A loop tyrosine, set beside a lysine and touched by both chains of an antibody Fv, was the landmark of this site on the co-chaperonin GroES.

Target sequence: MATATAHATKSATKSATKLQPLGDRVVIKPTPREEMTKSGIVLPDTAKEKPQEGTVIAVGPGRILDDGKREAMDVKQGQKVLYAKYAGTEFKVEGEDLLIVSQKDILAVVQD

Starting Fv: VH: EVTLKESGPALVKPTQTLTLTCTFSGFSLDDPLTEVGWIRQPPGKALEWLANISLYDKKYYNPSLKNRLTISKDTSKNQVVLTMTNMDPVDTATYYCARRRPSKIDVWGQGTMVTVSS VL: DIQMTQSPSSLSASVGDRVTITCLASEDIGDRLAWYQQKPGKAPKLLIYAADRLHSGVPSRFSGSGSGTDYTLTISSLQPEDFATYYCQQTYTPLLTFGGGTKVEIK

Predicted structure:
Amino acid sequence: MATATAHATKSATKSATKLQPLGDRVVIKPTPREEMTKSGIVLPDTAKEKPQEGTVIAVGPGRILDDGKREAMDVKQGQKVLYAKYAGTEFKVEGEDLLIVSQKDILAVVQD
Amino acid sequence: EVTLKESGPALVKPTQTLTLTCTFSGFSLDDPLTEVGWIRQPPGKALEWLANISLYDKKYYNPSLKNRLTISKDTSKNQVVLTMTNMDPVDTATYYCARRRPSKIDVWGQGTMVTVSS
Amino acid sequence: DIQMTQSPSSLSASVGDRVTITCLASEDIGDRLAWYQQKPGKAPKLLIYAADRLHSGVPSRFSGSGSGTDYTLTISSLQPEDFATYYCQQTYTPLLTFGGGTKVEIK
Repeated sequence: MATATAHATKSATKSATKLQPLGDRVVIKPTPREEMTKSGIVLPDTAKEKPQEGTVIAVGPGRILDDGKREAMDVKQGQKVLYAKYAGTEFKVEGEDLLIVSQKDILAVVQD
Repeated sequence: EVTLKESGPALVKPTQTLTLTCTFSGFSLDDPLTEVGWIRQPPGKALEWLANISLYDKKYYNPSLKNRLTISKDTSKNQVVLTMTNMDPVDTATYYCARRRPSKIDVWGQGTMVTVSS
Repeated sequence: DIQMTQSPSSLSASVGDRVTITCLASEDIGDRLAWYQQKPGKAPKLLIYAADRLHSGVPSRFSGSGSGTDYTLTISSLQPEDFATYYCQQTYTPLLTFGGGTKVEIK
């Protein structure tokens, strides 16, 4: 399970190096069904849809705030996250299906 | 090439149950971002979404019809099945199978006309 | 559930006209809006997704714009093959809803 996830992450990371998200956007590789975490993590207050698990492939620099500074990004490349699927836009890079979301649509970082 | 094809009866009597099968090719329903579902259109009227099903067997139904709808899948046969109970003449419509991605419905079947009459 | 209100319900236009169709959502849908074209007897075809992104193979005379609750489909110079019915549809939630449609007819 970990080996397949690490392989998929590395392949998707290589593909996503052709894309640098802007602002607060994050590129996510959705976790395949057979690789999904069985930890039983349950968000008590999930919105109108159950979140999906994925791996962060690329992270934008953050929005430029009113004072000219960059908003800090709460996620880093390689982290596993739970995200709101329908708030994202799908795209394909070298045969890989990826999703771009705003940081606000990432609900949690999955910790070991 | 991605295709979807609807199959089922062209004529159904009032009160009967309609069963429609969507057979698709060029993709499988094992991608976390993909759903397959059903949209109908009465003659001369607007599109109405009915139901979608996803990889995780998550099912979504139009709230106004959900007591009458059941959606299921057979991933090994690339099929999605819609069942609609207690058919009425107002349910006469063209029924489309369609593939949903997070931001779009990108592929539609050709549709199948279902007439509900005595 | 998110209501989509399309206007006008129909319009008549000539070849070469600029046509604008409006779609209003009952709440902010964050640019999660798609547009479809449907010709009589045919299935709908995707034109625009994510409010302003042109689907592959769609002519550049089609464009989408808007944000929040207010969205617009524009055909910059209407062609004979563009006489059809157009639908907007929100993709913000798992529960899909369509606008009522706009029929574009030849004048």

Every structure and outcome described here was computed rather than measured. Binder residues carry the prefix HC (heavy chain) or LC (light chain), and unprefixed residues belong to GroES. Numbering is sequential along each chain, not by an antibody scheme.

In the starting model, which served as the first working design, HC Arg100 and LC Pro94 lay against that tyrosine, Tyr86. HC Glu35 hydrogen-bonded to it and formed a salt bridge with Lys85, while CDR-H3 gathered around the strand residue Glu90.

## Candidate 1

Glycine in place of HC Leu33, aspartate in place of HC Glu35, asparagine in place of HC Tyr56 and phenylalanine in place of HC Pro102 were predicted to be strongly deleterious. No reliable pose emerged. The leucine had covered Pro30 and Lys85, and the tyrosine Arg33, Met36 and Gln52, so shrinking both probably sacrificed packing.

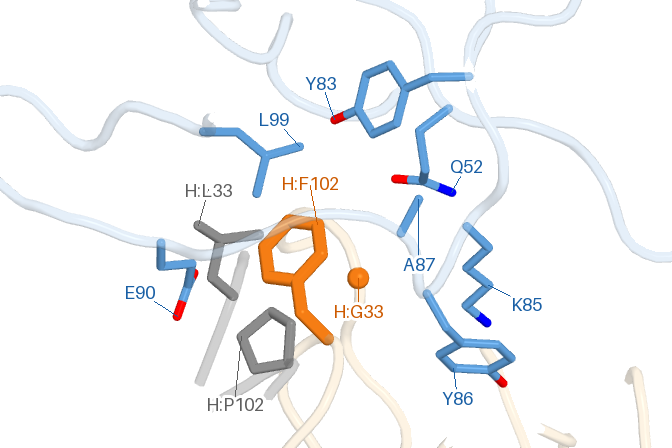
Phenylalanine in place of HC Pro102 and glycine in place of HC Leu33 near Lys85, Glu90 and Leu99, with old side chains gray, new ones orange and target residues blue. Each close-up shows one of several predicted models, with close polar atoms joined by dashes; a bond that most other predictions lack is treated as absent in the text.

## Candidate 2

With glutamine in place of HC Glu35, asparagine in place of HC Ser103 and methionine in place of HC Lys104, the prediction was severely deleterious. The pose was uncertain, but neutral glutamine could not have kept the Lys85 salt bridge, and asparagine may have disturbed the serine's hydrogen bonds to Glu90.

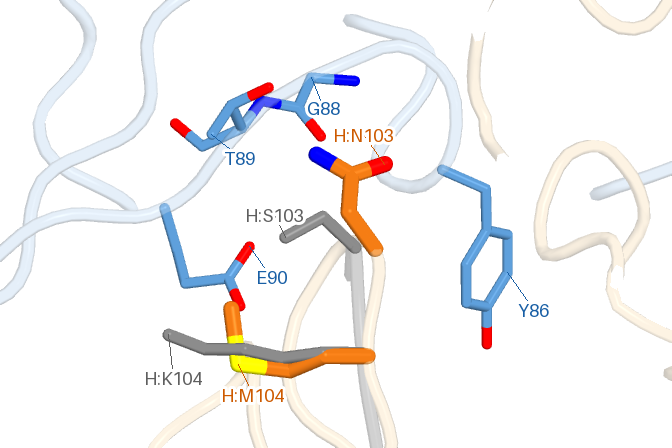
Asparagine in place of HC Ser103 and methionine in place of HC Lys104, overlaid on the earlier pose near Thr89 and Glu90.

## Candidate 3

Glutamate in place of HC Arg101, glycine in place of LC Arg53 and alanine in place of LC Pro94 were predicted to be neutral, and were not retained. The glutamate gave up a salt bridge to Asp97 and brought like charge near Glu90. Glycine lost a faint contact with Thr89, while alanine kept Tyr86 but released Glu49. These contacts did not explain the tolerance.

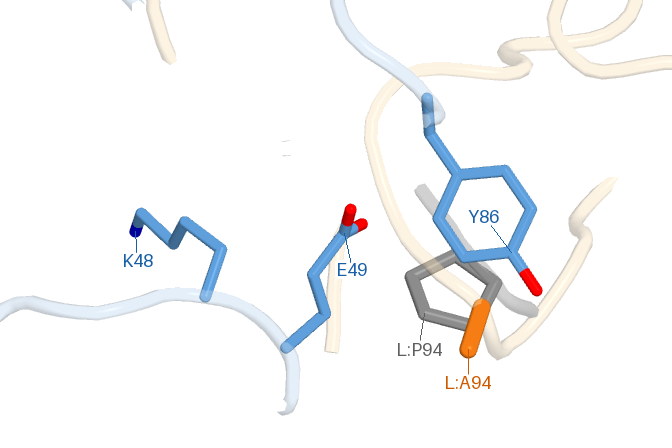
Alanine in place of LC Pro94, near Glu49 and Tyr86.

## Candidate 4

Serine in place of HC Leu55, leucine in place of LC Thr91 and aspartate in place of LC Pro94 had a large deleterious effect in the prediction. The Fv could not be placed with confidence. The proline had rested against Glu49 and Tyr86, where a carboxylate may have met repulsion.

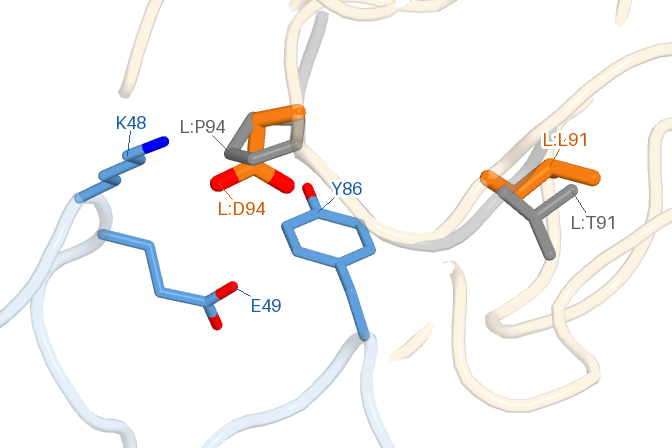
Aspartate in place of LC Pro94 and leucine in place of LC Thr91, overlaid on the earlier pose near Glu49 and Tyr86.

## Candidate 5

This candidate carried leucine in place of HC Glu35, asparagine in place of HC Pro102 and glutamate in place of LC Ala50, and was predicted to be highly deleterious. Its geometry was unresolved. Leucine offered no polar partner for Lys85 or Tyr86, and asparagine probably substituted poorly for proline against nonpolar Leu99.

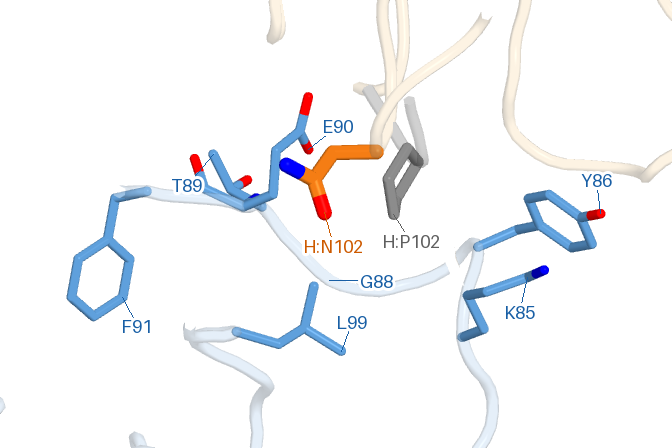
Asparagine in place of HC Pro102, overlaid on the earlier pose near Lys85, Glu90 and Leu99.

## Candidate 6

Glutamine in place of both HC Pro32 and LC Tyr49, leucine in place of HC Tyr60 and arginine in place of LC Pro94 were predicted to be strongly deleterious. No dependable complex resulted. HC Pro32 had met Pro30 and made backbone hydrogen bonds to Gln52 and Lys85, an arrangement its rigid ring may have supported.

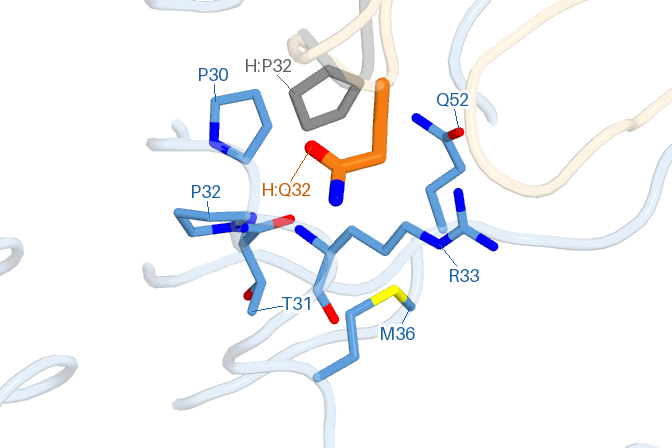
Glutamine in place of HC Pro32, overlaid on the earlier pose near Pro30 and Gln52.

## Candidate 7

For lysine in place of HC Asp31, valine in place of HC Leu33, arginine in place of HC Ser103 and glutamate in place of HC Lys104, the predicted effect was sharply deleterious. The new contacts were indeterminate. Lysine might have suited nearby Asp97, but losing the serine and adding an acid beside Glu90 plausibly outweighed any gain.

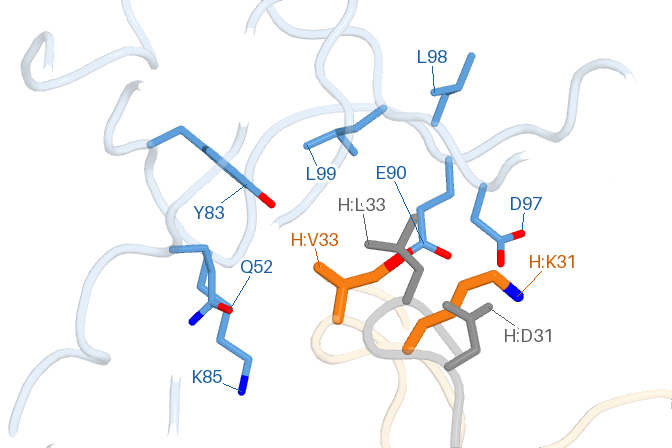
Valine in place of HC Leu33 and lysine in place of HC Asp31, near Lys85, Asp97 and Leu99.

## Candidate 8

Histidine in place of HC Pro32, alanine in place of LC Thr91 and methionine in place of LC Tyr92 were predicted to be severely deleterious, leaving no trustworthy pose. Both LC residues had only grazed Tyr86, so suspicion fell again on the proline beside Pro30.

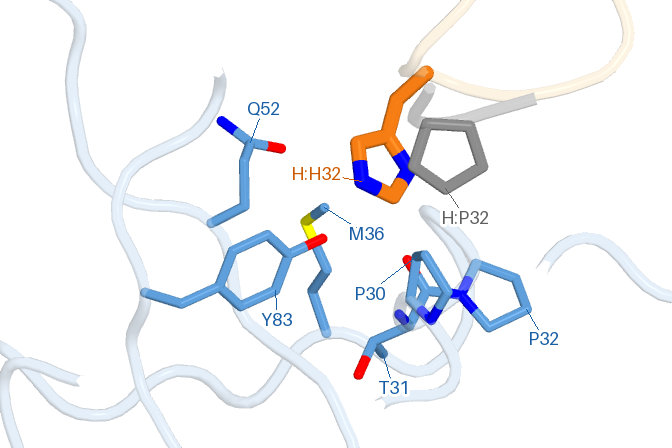
Histidine in place of HC Pro32, near Pro30 and Gln52.

## Candidate 9

Glycine in place of HC Lys104, serine in place of LC Asp52, tyrosine in place of LC Thr91 and alanine in place of LC Pro94 were predicted to be beneficial, and this became the working design. The new tyrosine packed against Tyr86. Alanine, which unlike proline has a backbone NH, gained a backbone hydrogen bond to Glu49. Both may have helped, whereas glycine relinquished Glu90 and serine made no lasting contact.

The pose also shifted. HC Arg101 paired with Glu90 and HC Tyr60 hydrogen-bonded to Lys85, while HC Pro32 lost Pro30 and Lys85.

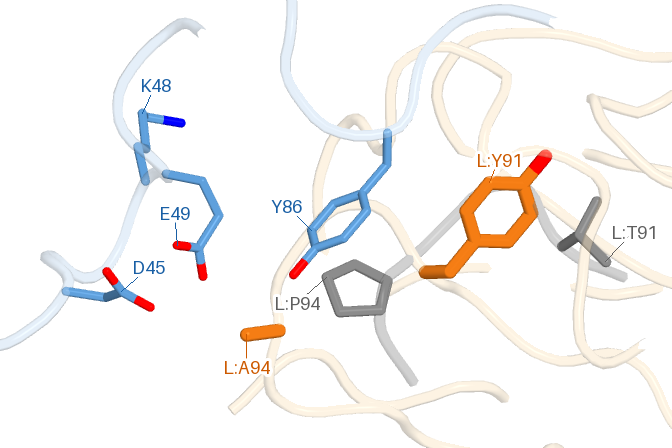
Alanine in place of LC Pro94 and tyrosine in place of LC Thr91, near Glu49 and Tyr86.

## Candidate 10

With phenylalanine in place of HC Tyr56, threonine in place of HC Arg100 and leucine in place of LC Tyr49, the prediction was strongly deleterious and the pose unsettled. In the working design, the two tyrosines hydrogen-bonded to the Arg33 backbone and Thr89, respectively. Losing their hydroxyls, along with the arginine's long reach to Tyr86, was a likely cause.

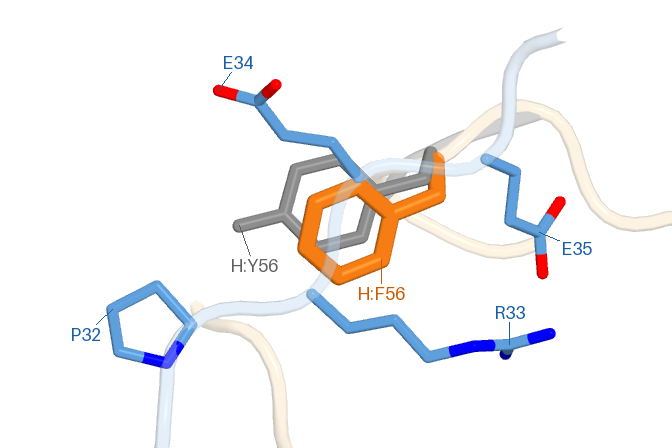
Phenylalanine in place of HC Tyr56, overlaid on the earlier pose near the target's Arg33 and Glu35.

## Candidate 11

Lysine in place of HC Asp31, isoleucine in place of HC Pro102 and tryptophan in place of LC Arg32 were predicted to be highly deleterious. No clear binding mode appeared. Tryptophan could not reproduce the arginine's salt bridge to Asp105, and isoleucine may have reshaped CDR-H3 against Glu90 and Leu99.

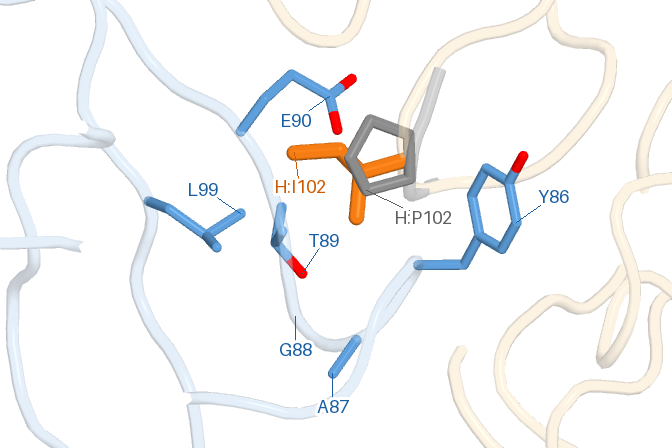
Isoleucine in place of HC Pro102, overlaid on the earlier pose near Glu90 and Leu99.

## Candidate 12

Combining isoleucine in place of HC Leu33, tryptophan in place of HC Tyr56, methionine in place of LC Tyr49 and serine in place of LC Arg53 was predicted to be severely deleterious. Placement was unreliable. Both original LC residues had hydrogen-bonded to Thr89, and those bonds were probably lost. Tryptophan may also have fitted poorly beside Arg33.

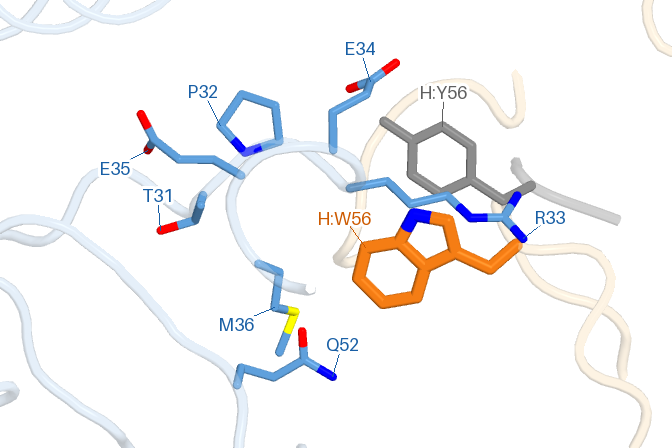
Tryptophan in place of HC Tyr56, near Arg33, Met36 and Gln52.

## Candidate 13

Arginine in place of both HC Glu35 and HC Ser103, glutamate in place of HC Asp57 and aspartate in place of HC Tyr60 gave a strongly deleterious prediction, without a credible pose. The serine had hydrogen-bonded to Glu90 and the tyrosine to Lys85. Both bonds were put at risk, and the long arginines may have crowded the interface.

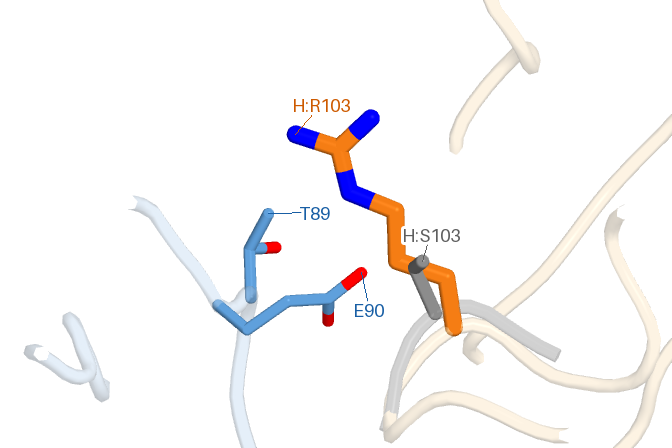
Arginine in place of HC Ser103, overlaid on the earlier pose near Thr89 and Glu90.

## Candidate 14

Glutamate in place of both HC Asp31 and LC Asp31, tyrosine in place of HC Arg100 and lysine in place of HC Arg101 were predicted to be sharply deleterious. The complex was poorly defined. Most of these substitutions preserved charge, suggesting that shape mattered, whether in the packing of HC Arg100 against Tyr86 or the salt bridges to Glu90 and the target's Lys104.

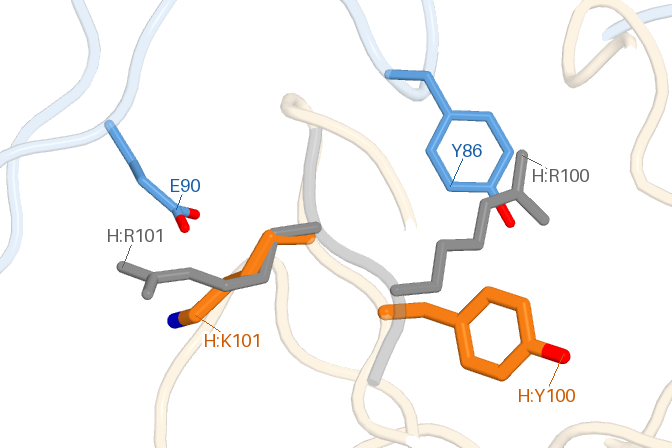
Lysine in place of HC Arg101 and tyrosine in place of HC Arg100, near Tyr86 and Glu90.

## Candidate 15

Aspartate in place of HC Ser54 accompanied two reversions, lysine in place of HC Gly104 and threonine in place of LC Tyr91. The set was predicted to be beneficial and entered the working design. Where serine and glycine had made no steady contact, aspartate formed a salt bridge with Lys85 and lysine another with Glu90.

As the pose moved, HC Glu35 regained Lys85 and HC Asp30 paired with Arg33, though HC Arg101 lost its bridge to Glu90. Charge pairing apparently outweighed the reduced packing of LC Thr91 against Tyr86.

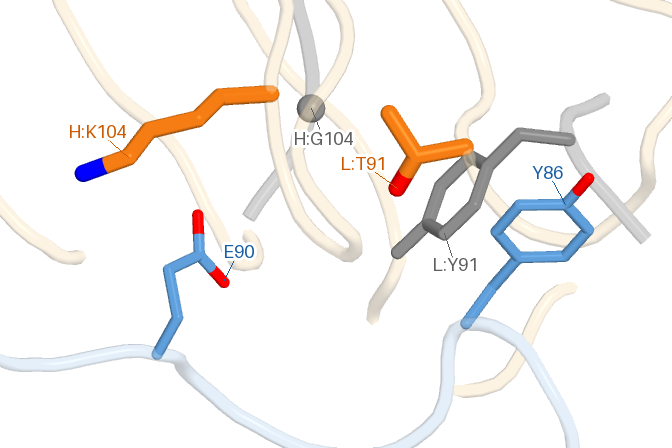
Lysine in place of HC Gly104 and threonine in place of LC Tyr91, near Tyr86 and Glu90.

## Candidate 16

Proline in place of HC Ser103, leucine in place of LC Tyr49 and valine in place of LC Thr91 were predicted to be highly deleterious. No firm pose was found. The serine had bonded to Glu90 through both side chain and backbone, which proline, lacking a hydroxyl and an NH, was unlikely to match. Packing against Thr89 may also have suffered.

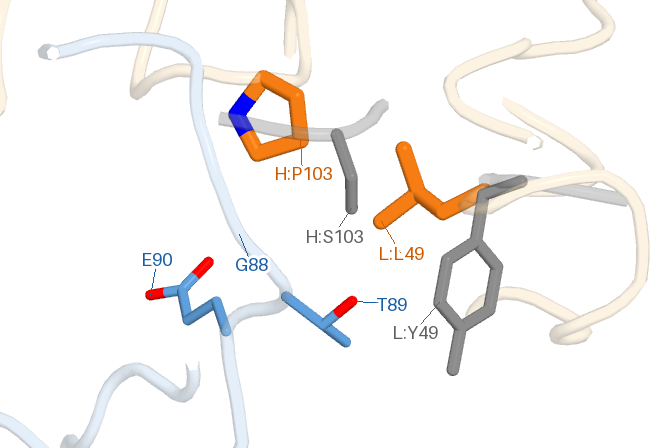
Proline in place of HC Ser103 and leucine in place of LC Tyr49, near Thr89 and Glu90.

## Candidate 17

With alanine in place of HC Leu55 and aspartate in place of both HC Lys58 and LC Gly30, the predicted effect was beneficial, and all were carried forward. From previously unengaged positions, HC Asp58 formed a salt bridge with Lys50 and LC Asp30 with the target's Lys104, despite nearby Asp105.

Alanine largely withdrew from Arg33, but HC Tyr56 packed there and hydrogen-bonded to the Thr31 backbone. These gains seemingly exceeded the loss of the bridges from HC Asp30 and HC Glu35.

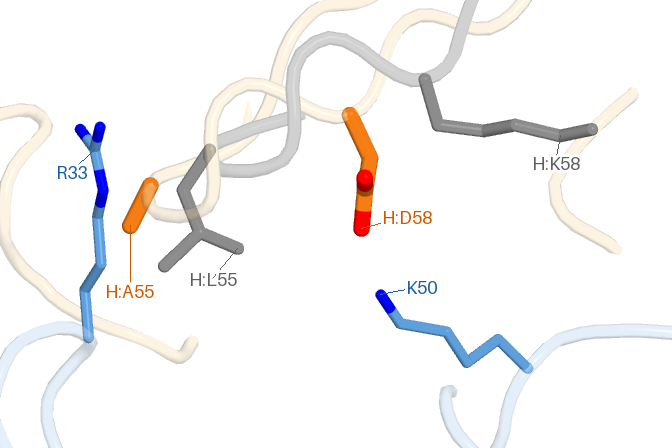
Alanine in place of HC Leu55 and aspartate in place of HC Lys58, near Arg33 and Lys50.

## Candidate 18

Threonine in place of HC Asp31, aspartate in place of HC Glu35 and phenylalanine in place of HC Pro102 were predicted to be deleterious. Threonine removed a like charge near Asp97, and phenylalanine spread from Lys85 through Glu90 and onto Leu99. However, the shorter acid kept only its hydrogen bond to Tyr86, while HC Tyr60 and HC Arg101 stopped packing against Lys85 and Glu90, respectively. The large ring may have gained its contacts at its neighbors' expense.

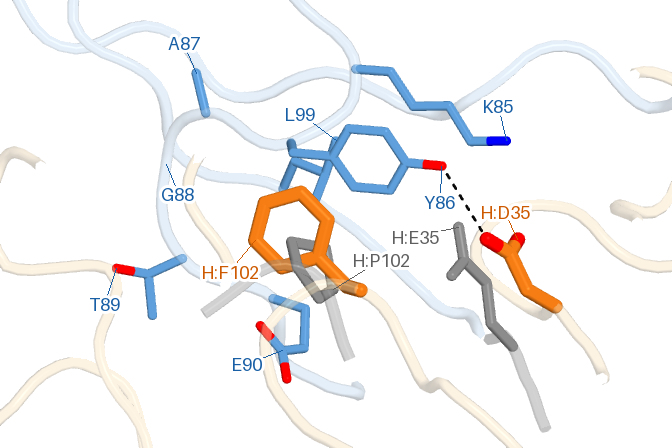
Phenylalanine in place of HC Pro102 and aspartate in place of HC Glu35, near Lys85, Tyr86 and Glu90.

## The final design

Candidate 17 was the best overall, predicted to be far better than the start, with a moderately confident interface. It retained HC Asp54, HC Ala55, HC Asp58, LC Asp30, LC Ser52 and LC Ala94.

Final Fv: VH: EVTLKESGPALVKPTQTLTLTCTFSGFSLDDPLTEVGWIRQPPGKALEWLANIDAYDDKYYNPSLKNRLTISKDTSKNQVVLTMTNMDPVDTATYYCARRRPSKIDVWGQGTMVTVSS VL: DIQMTQSPSSLSASVGDRVTITCLASEDIDDRLAWYQQKPGKAPKLLIYAASRLHSGVPSRFSGSGSGTDYTLTISSLQPEDFATYYCQQTYTALLTFGGGTKVEIK

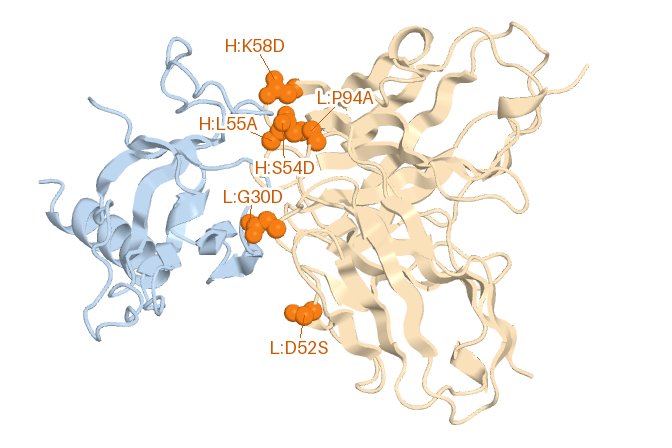
The final complex, with GroES pale blue, the binder pale orange and side chains that differ from the start as orange spheres.

Because substitutions always came in groups, individual preferences remain inferences. The predictions favored acids facing the target's lysines: HC Asp54 at Lys85, HC Asp58 at Lys50 and LC Asp30 at Lys104. They likewise favored bases facing its acids: HC Lys104 at Glu90 and LC Arg32 at Asp105. Charge alone was an imperfect guide, since a neutral candidate lost the HC Arg101 bridge to Asp97.

Around Tyr86 and Glu90, they favored the full-length acid HC Glu35, the long HC Arg100, the compact HC Pro102, the small hydrogen-bonding HC Ser103 and the small LC Ala94. Elsewhere they favored nonpolar HC Pro32 and HC Leu33 against Pro30, and the ring and hydroxyl of HC Tyr56 among Thr31, Arg33 and Gln52. They disfavored combinations that added bulk at HC Pro102 or HC Ser103, placed a charge at LC position 94, or replaced HC Pro32, HC Leu33, HC Glu35, HC Tyr56 or LC Tyr49.